Engineer: A tyrosine sits on a helix of our target, a bacterial DUF433 domain-containing protein, amid both greasy and charged side chains. The binder is a nanobody, numbered sequentially along its chain rather than by an antibody scheme.

The target is: MTQAAIKTLHPHIDARADYCGGHPIITGTKFPVHSVVNYVLRQGLSPEELVKEFSHLTLAQVYDALSYYYDHKEEIDRELDESTEDKLRAAKHI

The starting nanobody is: DVQLVESGGGLVQPGGSLRLSCAASGFKLITYDMGWFRQAPGKEREFIGAIDGEFGVTYYADSEQGRFTISRDNSKNTLYLQMNSLRPEDTAVYYCAKERGGYRDIRKVEGYAYWGQGTLVTVSS

Predicted structure:
């Protein structure tokens, strides 16, 4: 009867559909997992630099978000691609 | 203490290229929207383009489409403006700026709270 321990793979991530557009977020914040992925993996900010700029985050939360990303890669990549496309579309109208 | 320092301006011939730098201190520039503006003598400060902090998406004034490119180097906390096919009408003082925060129009001077001192670009034979 040890399967309850396995269910805590991402203890810092909240993936509720009724909050932040249904995107996975860091629990207790409105900071999306895709934003961690974007800053760290796409923009090249270190996890340490990220928490320095967003001081309400911890390294544990940031690394848990990165771990969540690799477990849900297709979903998060799609979120980032859609957000980037929306920004590019808006940029063309200025 | 937020500081922005532009550099790389100078005299260049028509058709030439120049890369301007904007060194930021007191904040991590890739977490904020940043803009480039210019001001020719006797004219108002004119929007050139901007870069979105979170996604790195670039926006350009219609008049500058294709000639100018905005980029960033995170390791140097520096914003760049690559200017190609320069014309005498591009002669101006070039400024970088950091967003004011909140909901603002990125094309307007009022959307920015911190400015550098500028760097002069002169395009002349």
């Amino acid at each position: 009867m040890t399967q309850a321990a396995i269910k805590t793979l991402h203890p810092h991530i909240d993936a509720r559909a009724d909050y932040c557009g249904g995107h996975p977020i860091i629990t207790g914040t409105k900071f999306p997992v895709h934003s961690v992925v974007n800053y760290v993996l796409r923009q090249g900010l270190s996890p340490e630099e990220l928490v320095k700029e967003f001081s309400h985050l911890t390294l544990a939360q940031v690394y848990d978000a990165l771990s969540y990303y690799y477990d849900h890669k297709e979903e998060i990549d799609r979120e980032l691609d859609e957000s980037t496309e929306d920004k590019l579309r808006a940029a063309k109208h200025i | 203490d937020v500081q922005l320092v532009e550099s790389g301006g100078g005299l260049v011939q028509p058709g030439g290229s120049l890369r301007l730098s904007c060194a930021a201190s007191g904040f991590k520039l890739i977490t904020y929207d940043m803009g480039w503006f210019r001001q020719a003598p006797g004219k108002e400060r004119e929007f050139i383009g901007a870069i979105d902090g979170e996604f790195g998406v670039t926006y350009y004034a219609d008049s500058e489409q294709g000639r100018f490119t905005i980029s960033r180097d995170n390791s140097k906390n520096t914003l760049y403006l690559q200017m190609n096919s320069l014309r005498p009408e591009d002669t101006a003082v070039y400024y970088c700026a950091k967003e004011r925060g909140g909901y603002r129009d990125i094309r307007k001077v009022e959307g920015y709270a911190y400015w550098g001192q500028g760097t002069l670009v002169t395009v002349s034979s």

Analyst: Every structure and every effect on binding here is computed, and none is measured in a laboratory. The starting nanobody has no reliable placement on the target. Each variant is compared with its parent, the best design up to that point.

Engineer: Is binding lower or higher after the nanobody mutations K28T, I30S and V57I?

Analyst: Lower, as predicted. Two CDR1 side chains become small and polar, and one in CDR2 grows slightly. Neither design docks convincingly, so contacts cannot explain the loss.

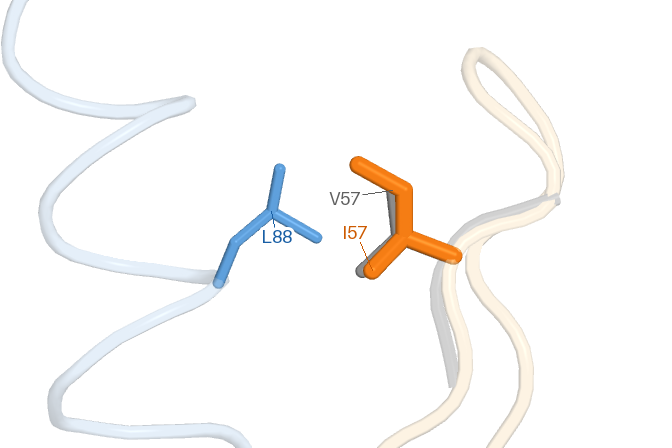
V57I near target L88, with the old binder laid onto the new pose; old side chains are gray, new ones orange and target residues blue. Each close-up shows one of several predicted models, with close polar atoms joined by dashes; the text goes by what most predictions agree on, which may be fewer bonds.

Engineer: How does K28L with V57I alter recognition of the target?

Analyst: Predicted recognition worsens. Leucine removes a positive charge from CDR1, but the placement is still uncertain, and neither mutation can be singled out.

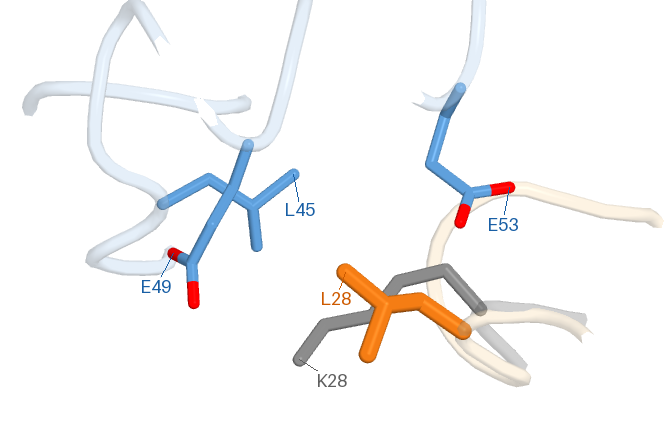
K28L with target L45, E49 and E53.

Engineer: Does Y103F reduce binding?

Analyst: No, modelled binding holds about level. This CDR3 ring loses its hydroxyl, and the nanobody still finds no settled position. The starting design remains the parent.

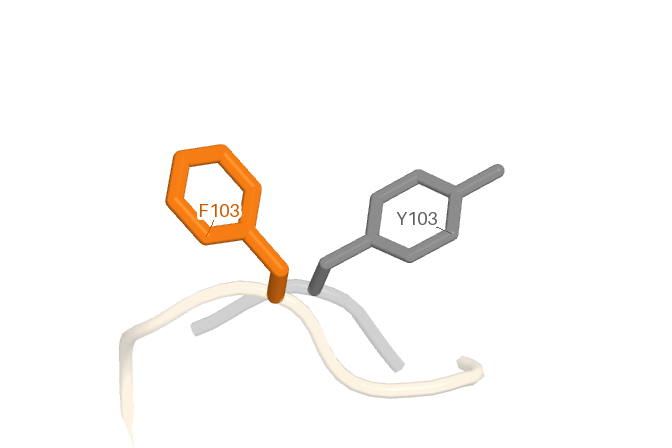
Y103F, with no target residue close enough to draw.

Engineer: What is the net effect of Y32H with G102P?

Analyst: A net gain in predicted binding, and both carry forward. A defined complex emerges, with H32 in CDR1 grazing target E53 and P102 in CDR3 making no lasting contact. Proline restricts a backbone that glycine leaves flexible, so it may help shape the loop, though either mutation could be responsible.

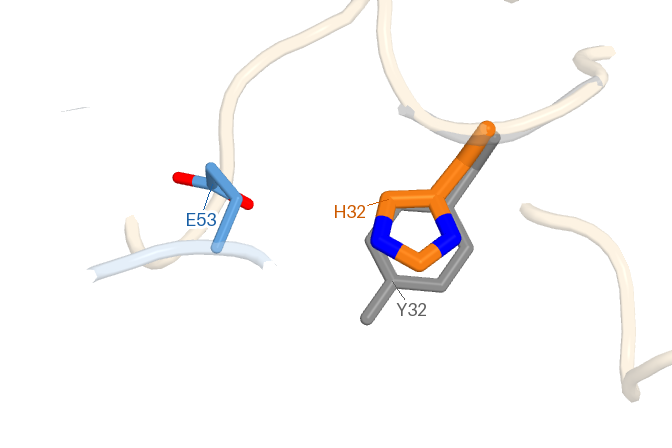
Y32H beside target E53.

Engineer: Is complex formation favoured or disfavoured by I30H with E54H?

Analyst: Strongly disfavoured in the prediction. In the parent, binder I30 rests against target L45. Binder E54, in CDR2, hydrogen bonds to target S35, makes backbone hydrogen bonds with N38 and Q43, and lies against Y39. The variant has no dependable placement. A histidine ring may fit poorly where glutamate sits in that polar network, but the hydrophobic isoleucine is gone too.

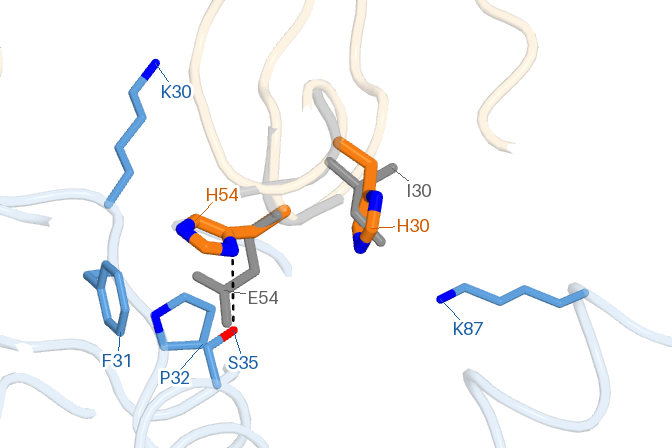
E54H and I30H with target K30, F31, P32, S35 and K87, the old binder laid onto the new pose.

Engineer: What's the binding outcome of T31V with V57I?

Analyst: A predicted improvement, and both join the parent. Binder T31 touches target Y39, E53 and F54 and hydrogen bonds to E53. Valine gives up that bond but keeps the neighbours, adding target L45 and a backbone hydrogen bond to Y39. A methyl in place of a hydroxyl plausibly suits this largely hydrophobic patch.

Binder H32 now bonds to target E53 and leans on E53 and F54, while binder K28 and I30 leave target L45, and K28 loses its salt bridge to E49. Binder I57 meets target K87 and L88 just as valine does. The visible changes centre on CDR1, although neither mutation is tested alone.

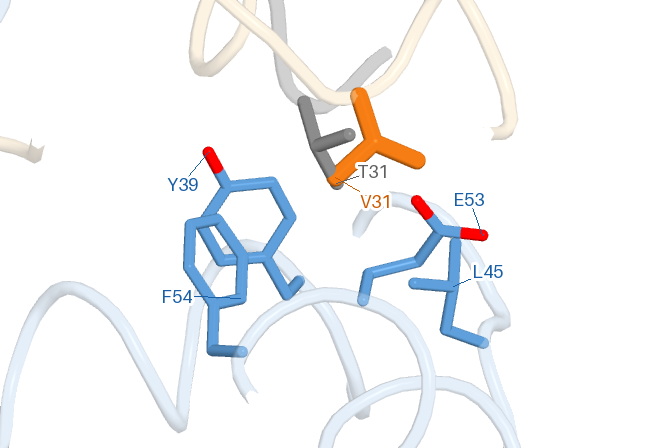
T31V among target Y39, L45, E53 and F54.

Engineer: Is binding lower or higher after T58L with Y103F?

Analyst: Far lower, by prediction. Position 58 in CDR2 only brushes target A91 either way. Binder Y103 lies against target K30 and P32, whereas phenylalanine has no stable partner. Binder V31 also loses its backbone bond to target Y39, and H32 its packing. New contacts, including binder K28 pairing with target E49, apparently do not compensate.

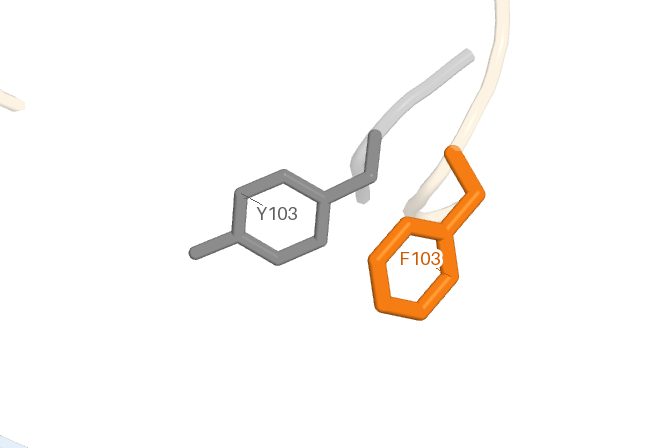
Y103F, with the old binder laid onto the new pose and no target residue near enough to draw.

Engineer: How do F55S, R100A and Y103F alter recognition?

Analyst: Computed recognition worsens sharply, and no trustworthy complex remains. The parent's F55, in CDR2, nestles against target N38, L80, T84 and K87, a surface serine is probably too small to cover. Binder R100 has no lasting contact to lose, but Y103 does, so the cause may be shared.

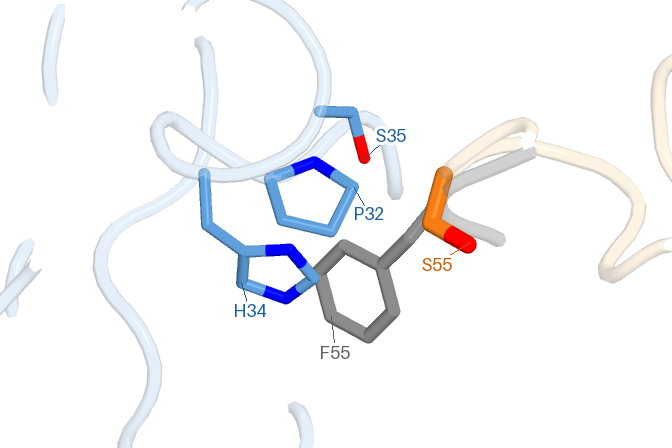
F55S with target P32, H34 and S35, the old binder laid onto the new pose.

Engineer: Does T58L alone reduce binding?

Analyst: Yes, it greatly reduces predicted binding, and the placement becomes uncertain. Threonine merely skims target A91, so its contacts do not explain a loss this large.

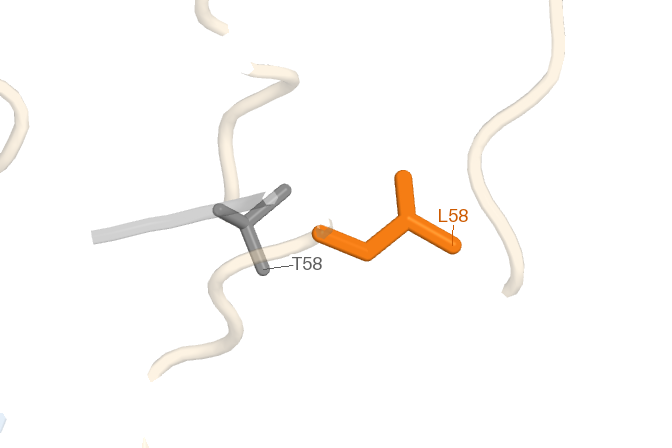
T58L, with no target residue within drawing range.

Engineer: What is the net effect of K28L with Y103F?

Analyst: A large net loss in modelled binding. Leucine keeps lysine's packing and backbone bond with target E53 and adds L45. However, binder F103 lets go of target K30 and P32, binder V31 loses its bond to Y39, and H32 stops leaning on target E53 and F54. The disturbance spans CDR1 and CDR3.

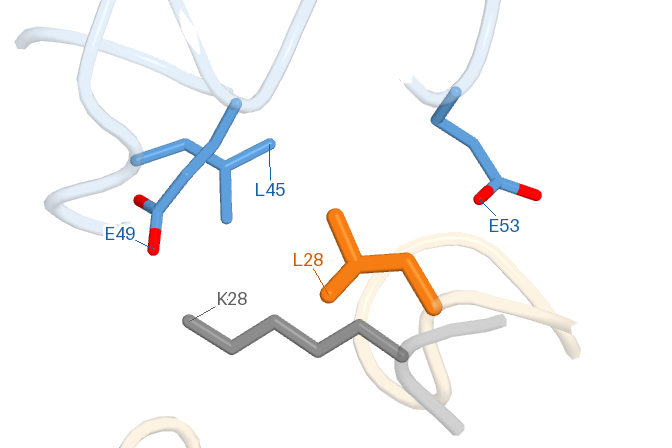
K28L alongside target L45, E49 and E53.

Engineer: Is complex formation favoured or disfavoured by F55Y with R107M?

Analyst: Neither; predicted formation is about the same, and the parent stays. The nanobody shifts, though. Binder Y55 keeps target N38 but trades L80, T84 and K87 for L88. In CDR3, R107 bonds to the backbone of target A90 and touches I94, while methionine, unable to donate that side-chain bond, meets H93. A salt bridge from binder D33 to target K92 replaces one from binder D52 to target K87, so the exchanges seem to cancel.

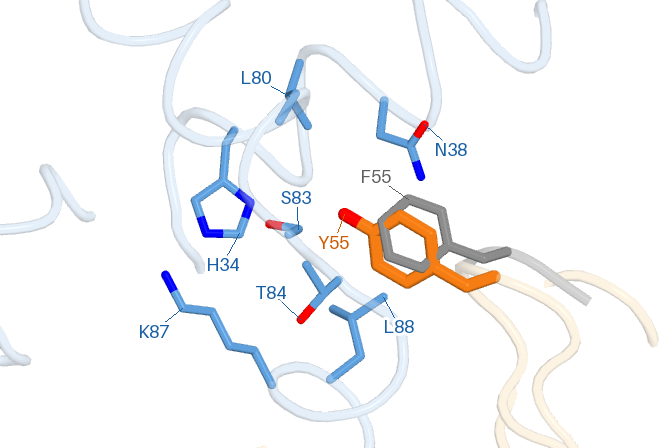
F55Y with target H34, N38, L80, S83, T84, K87 and L88.

Engineer: What's the binding outcome of Y103F alone on this parent?

Analyst: A predicted reduction. The ring parts from target K30 and P32, and binder F55 loses target T84. In this version of CDR3 the hydroxyl may help seat the ring, although no hydrogen bond to the target accounts for it.

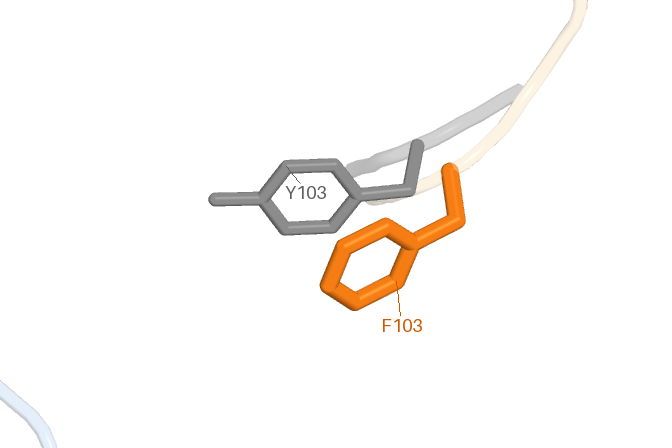
Y103F, with the old binder laid onto the new pose and no target residue close enough to show.

Engineer: Is binding lower or higher after G53L with E54H?

Analyst: Much lower in the prediction, with no credible docking. Binder G53 lightly touches target Y39 and Q43, so leucine may crowd them, while histidine replaces the glutamate that bonds to target S35. Both variants carrying E54H fare badly, which suggests glutamate matters without isolating it.

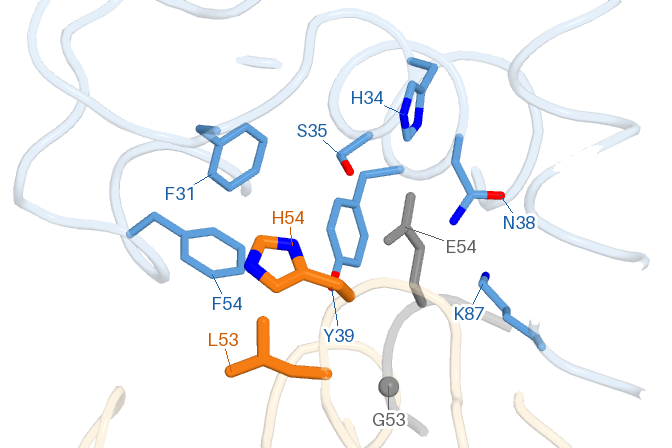
E54H and G53L with target F31, H34, S35, N38, Y39, F54 and K87.

Engineer: How do R100A, Y103F and A113G alter recognition?

Analyst: Predicted recognition improves, and all three carry forward. Where tyrosine reaches target K30 and P32, binder F103 also covers F31 and S35. Binder P102 gains target F31 and F54, and binder E54 forms a salt bridge with target K87.

Positions 100 and 113 have no persistent target contact before or after. Since Y103F alone hurts the same parent, one or both of these smaller residues probably lets CDR3 settle its nonpolar rings against the target's.

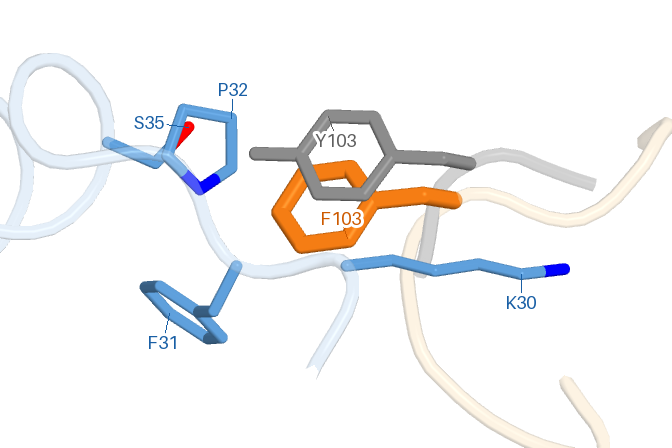
Y103F with target K30, F31, P32 and S35.

Engineer: Does T58V with P102A reduce binding?

Analyst: Yes, expected binding falls steeply. Binder P102 sits against target F31, F54 and H56, and alanine holds none of them. Binder V31 and H32 also lose hydrogen bonds. Proline's ring generally pairs well with aromatic faces, making its removal a plausible cause, but T58V could contribute despite an unchanged glancing contact with target A91.

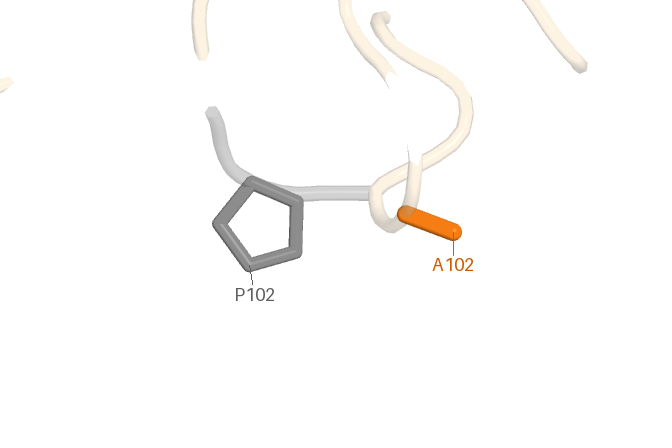
P102A, with the old binder laid onto the new pose and no target residue in drawing range.

Engineer: What is the net effect of the reversions H32Y and F103Y?

Analyst: A large net loss in computed binding. Binder Y32 still bonds to target E53 but lacks histidine's packing against E53 and F54, and Y103 leaves the patch around target P32. Binder V31 loses target Y39, and E54 its bridge to target K87. The larger tyrosines may not fit this arrangement, though their shares are unknown.

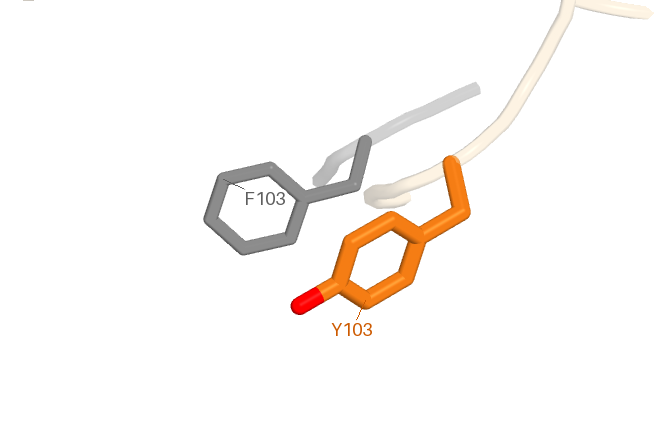
F103Y, with the old binder laid onto the new pose and no target residue near enough to show.

Engineer: Is complex formation favoured or disfavoured by I30R?

Analyst: Favoured, as modelled, and R30 is kept. Isoleucine has no consistent partner in this parent, whereas the long, polar arginine hydrogen bonds to target Q43. Binder K28 also regains its salt bridge with target E49. These gains appear to outweigh binder P102 slipping off target F31.

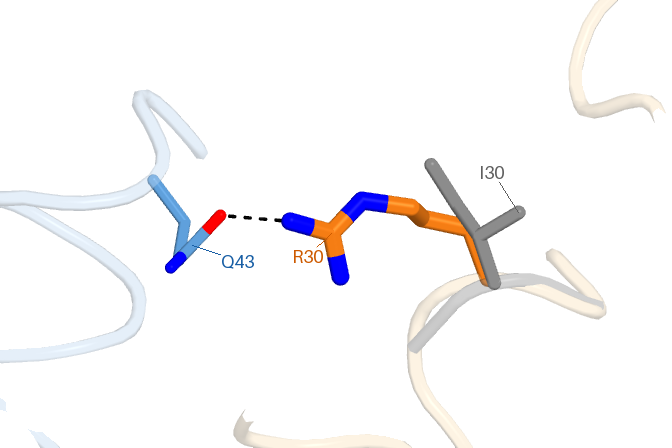
I30R beside target Q43.

Engineer: What's the binding outcome of K28L with T58L?

Analyst: No meaningful predicted shift, so neither is kept. Binder L28 loses the bridge to target E49 but retains the packing and backbone bond with E53, and L58 grazes target A91 as threonine does. The bridge looks dispensable here, and the earlier harm from T58L seems to depend on the surrounding sequence.

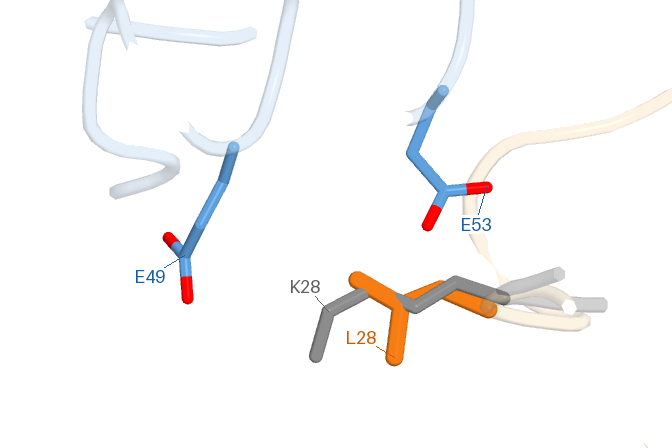
K28L with target E49 and E53.

Engineer: Is binding lower or higher after K28L, F55S and G101D?

Analyst: Lower, by prediction. Binder L28 again gives up target E49, and position 101 in CDR3 has no regular partner either way. Serine 55 only skims target K87, where phenylalanine also covers N38, L80 and T84. Binder E54 and R107 lose their bonds to target N38 and A90, and P102 leaves target F54. The missing ring is a likely cause, though not an isolated one.

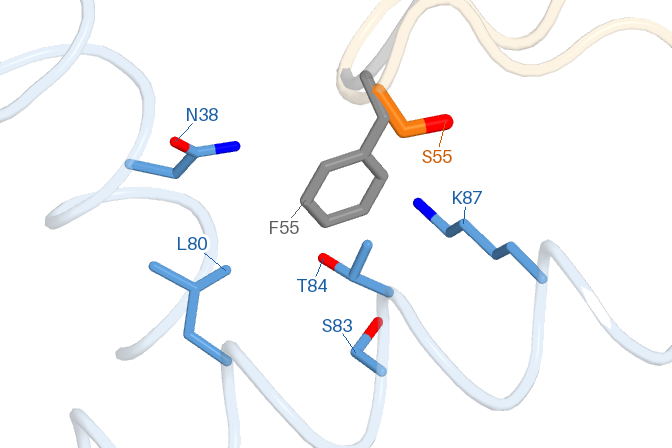
F55S with target N38, L80, S83, T84 and K87.

Engineer: Which design comes out best?

Analyst: The one carrying I30R, T31V, Y32H, V57I, R100A, G102P, Y103F and A113G. It is predicted to bind far better than the start, with a confidently modelled interface.

Its sequence is: DVQLVESGGGLVQPGGSLRLSCAASGFKLRVHDMGWFRQAPGKEREFIGAIDGEFGITYYADSEQGRFTISRDNSKNTLYLQMNSLRPEDTAVYYCAKEAGPFRDIRKVEGYGYWGQGTLVTVSS

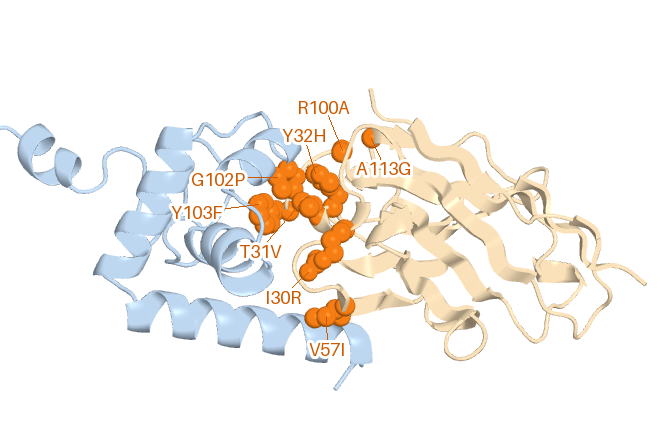
The whole final complex, with the target pale blue, the binder pale orange and side chains that differ from the start as orange spheres.

Engineer: What does this target want from a binder?

Analyst: The predictions favour hydrophobic packing bordered by polar bonds. In CDR1, that means a small nonpolar V31 against target Y39, L45 and F54, H32 bonding to target E53, and a long donor, R30, reaching target Q43.

In CDR2, they favour acidic D52 and E54 pairing with target K87, with E54 also bonding to S35. Aromatic F55 covers the surface between target N38 and L80, while binder I57 and Y59 lie along the target helix from K87 to A91.

In CDR3, they favour P102 against target F54 and H56, and F103 against target F31 and P32, with R107 bonding to target A90. The gain with F103 appears only alongside the small A100 and G113.

They argue against serine at binder position 55, histidine at 54, bulk at 53, alanine at 102 and restoring both tyrosines, although each comes from combined mutations. Threonine is the safer choice at 58, where leucine can be very costly despite hardly meeting the target.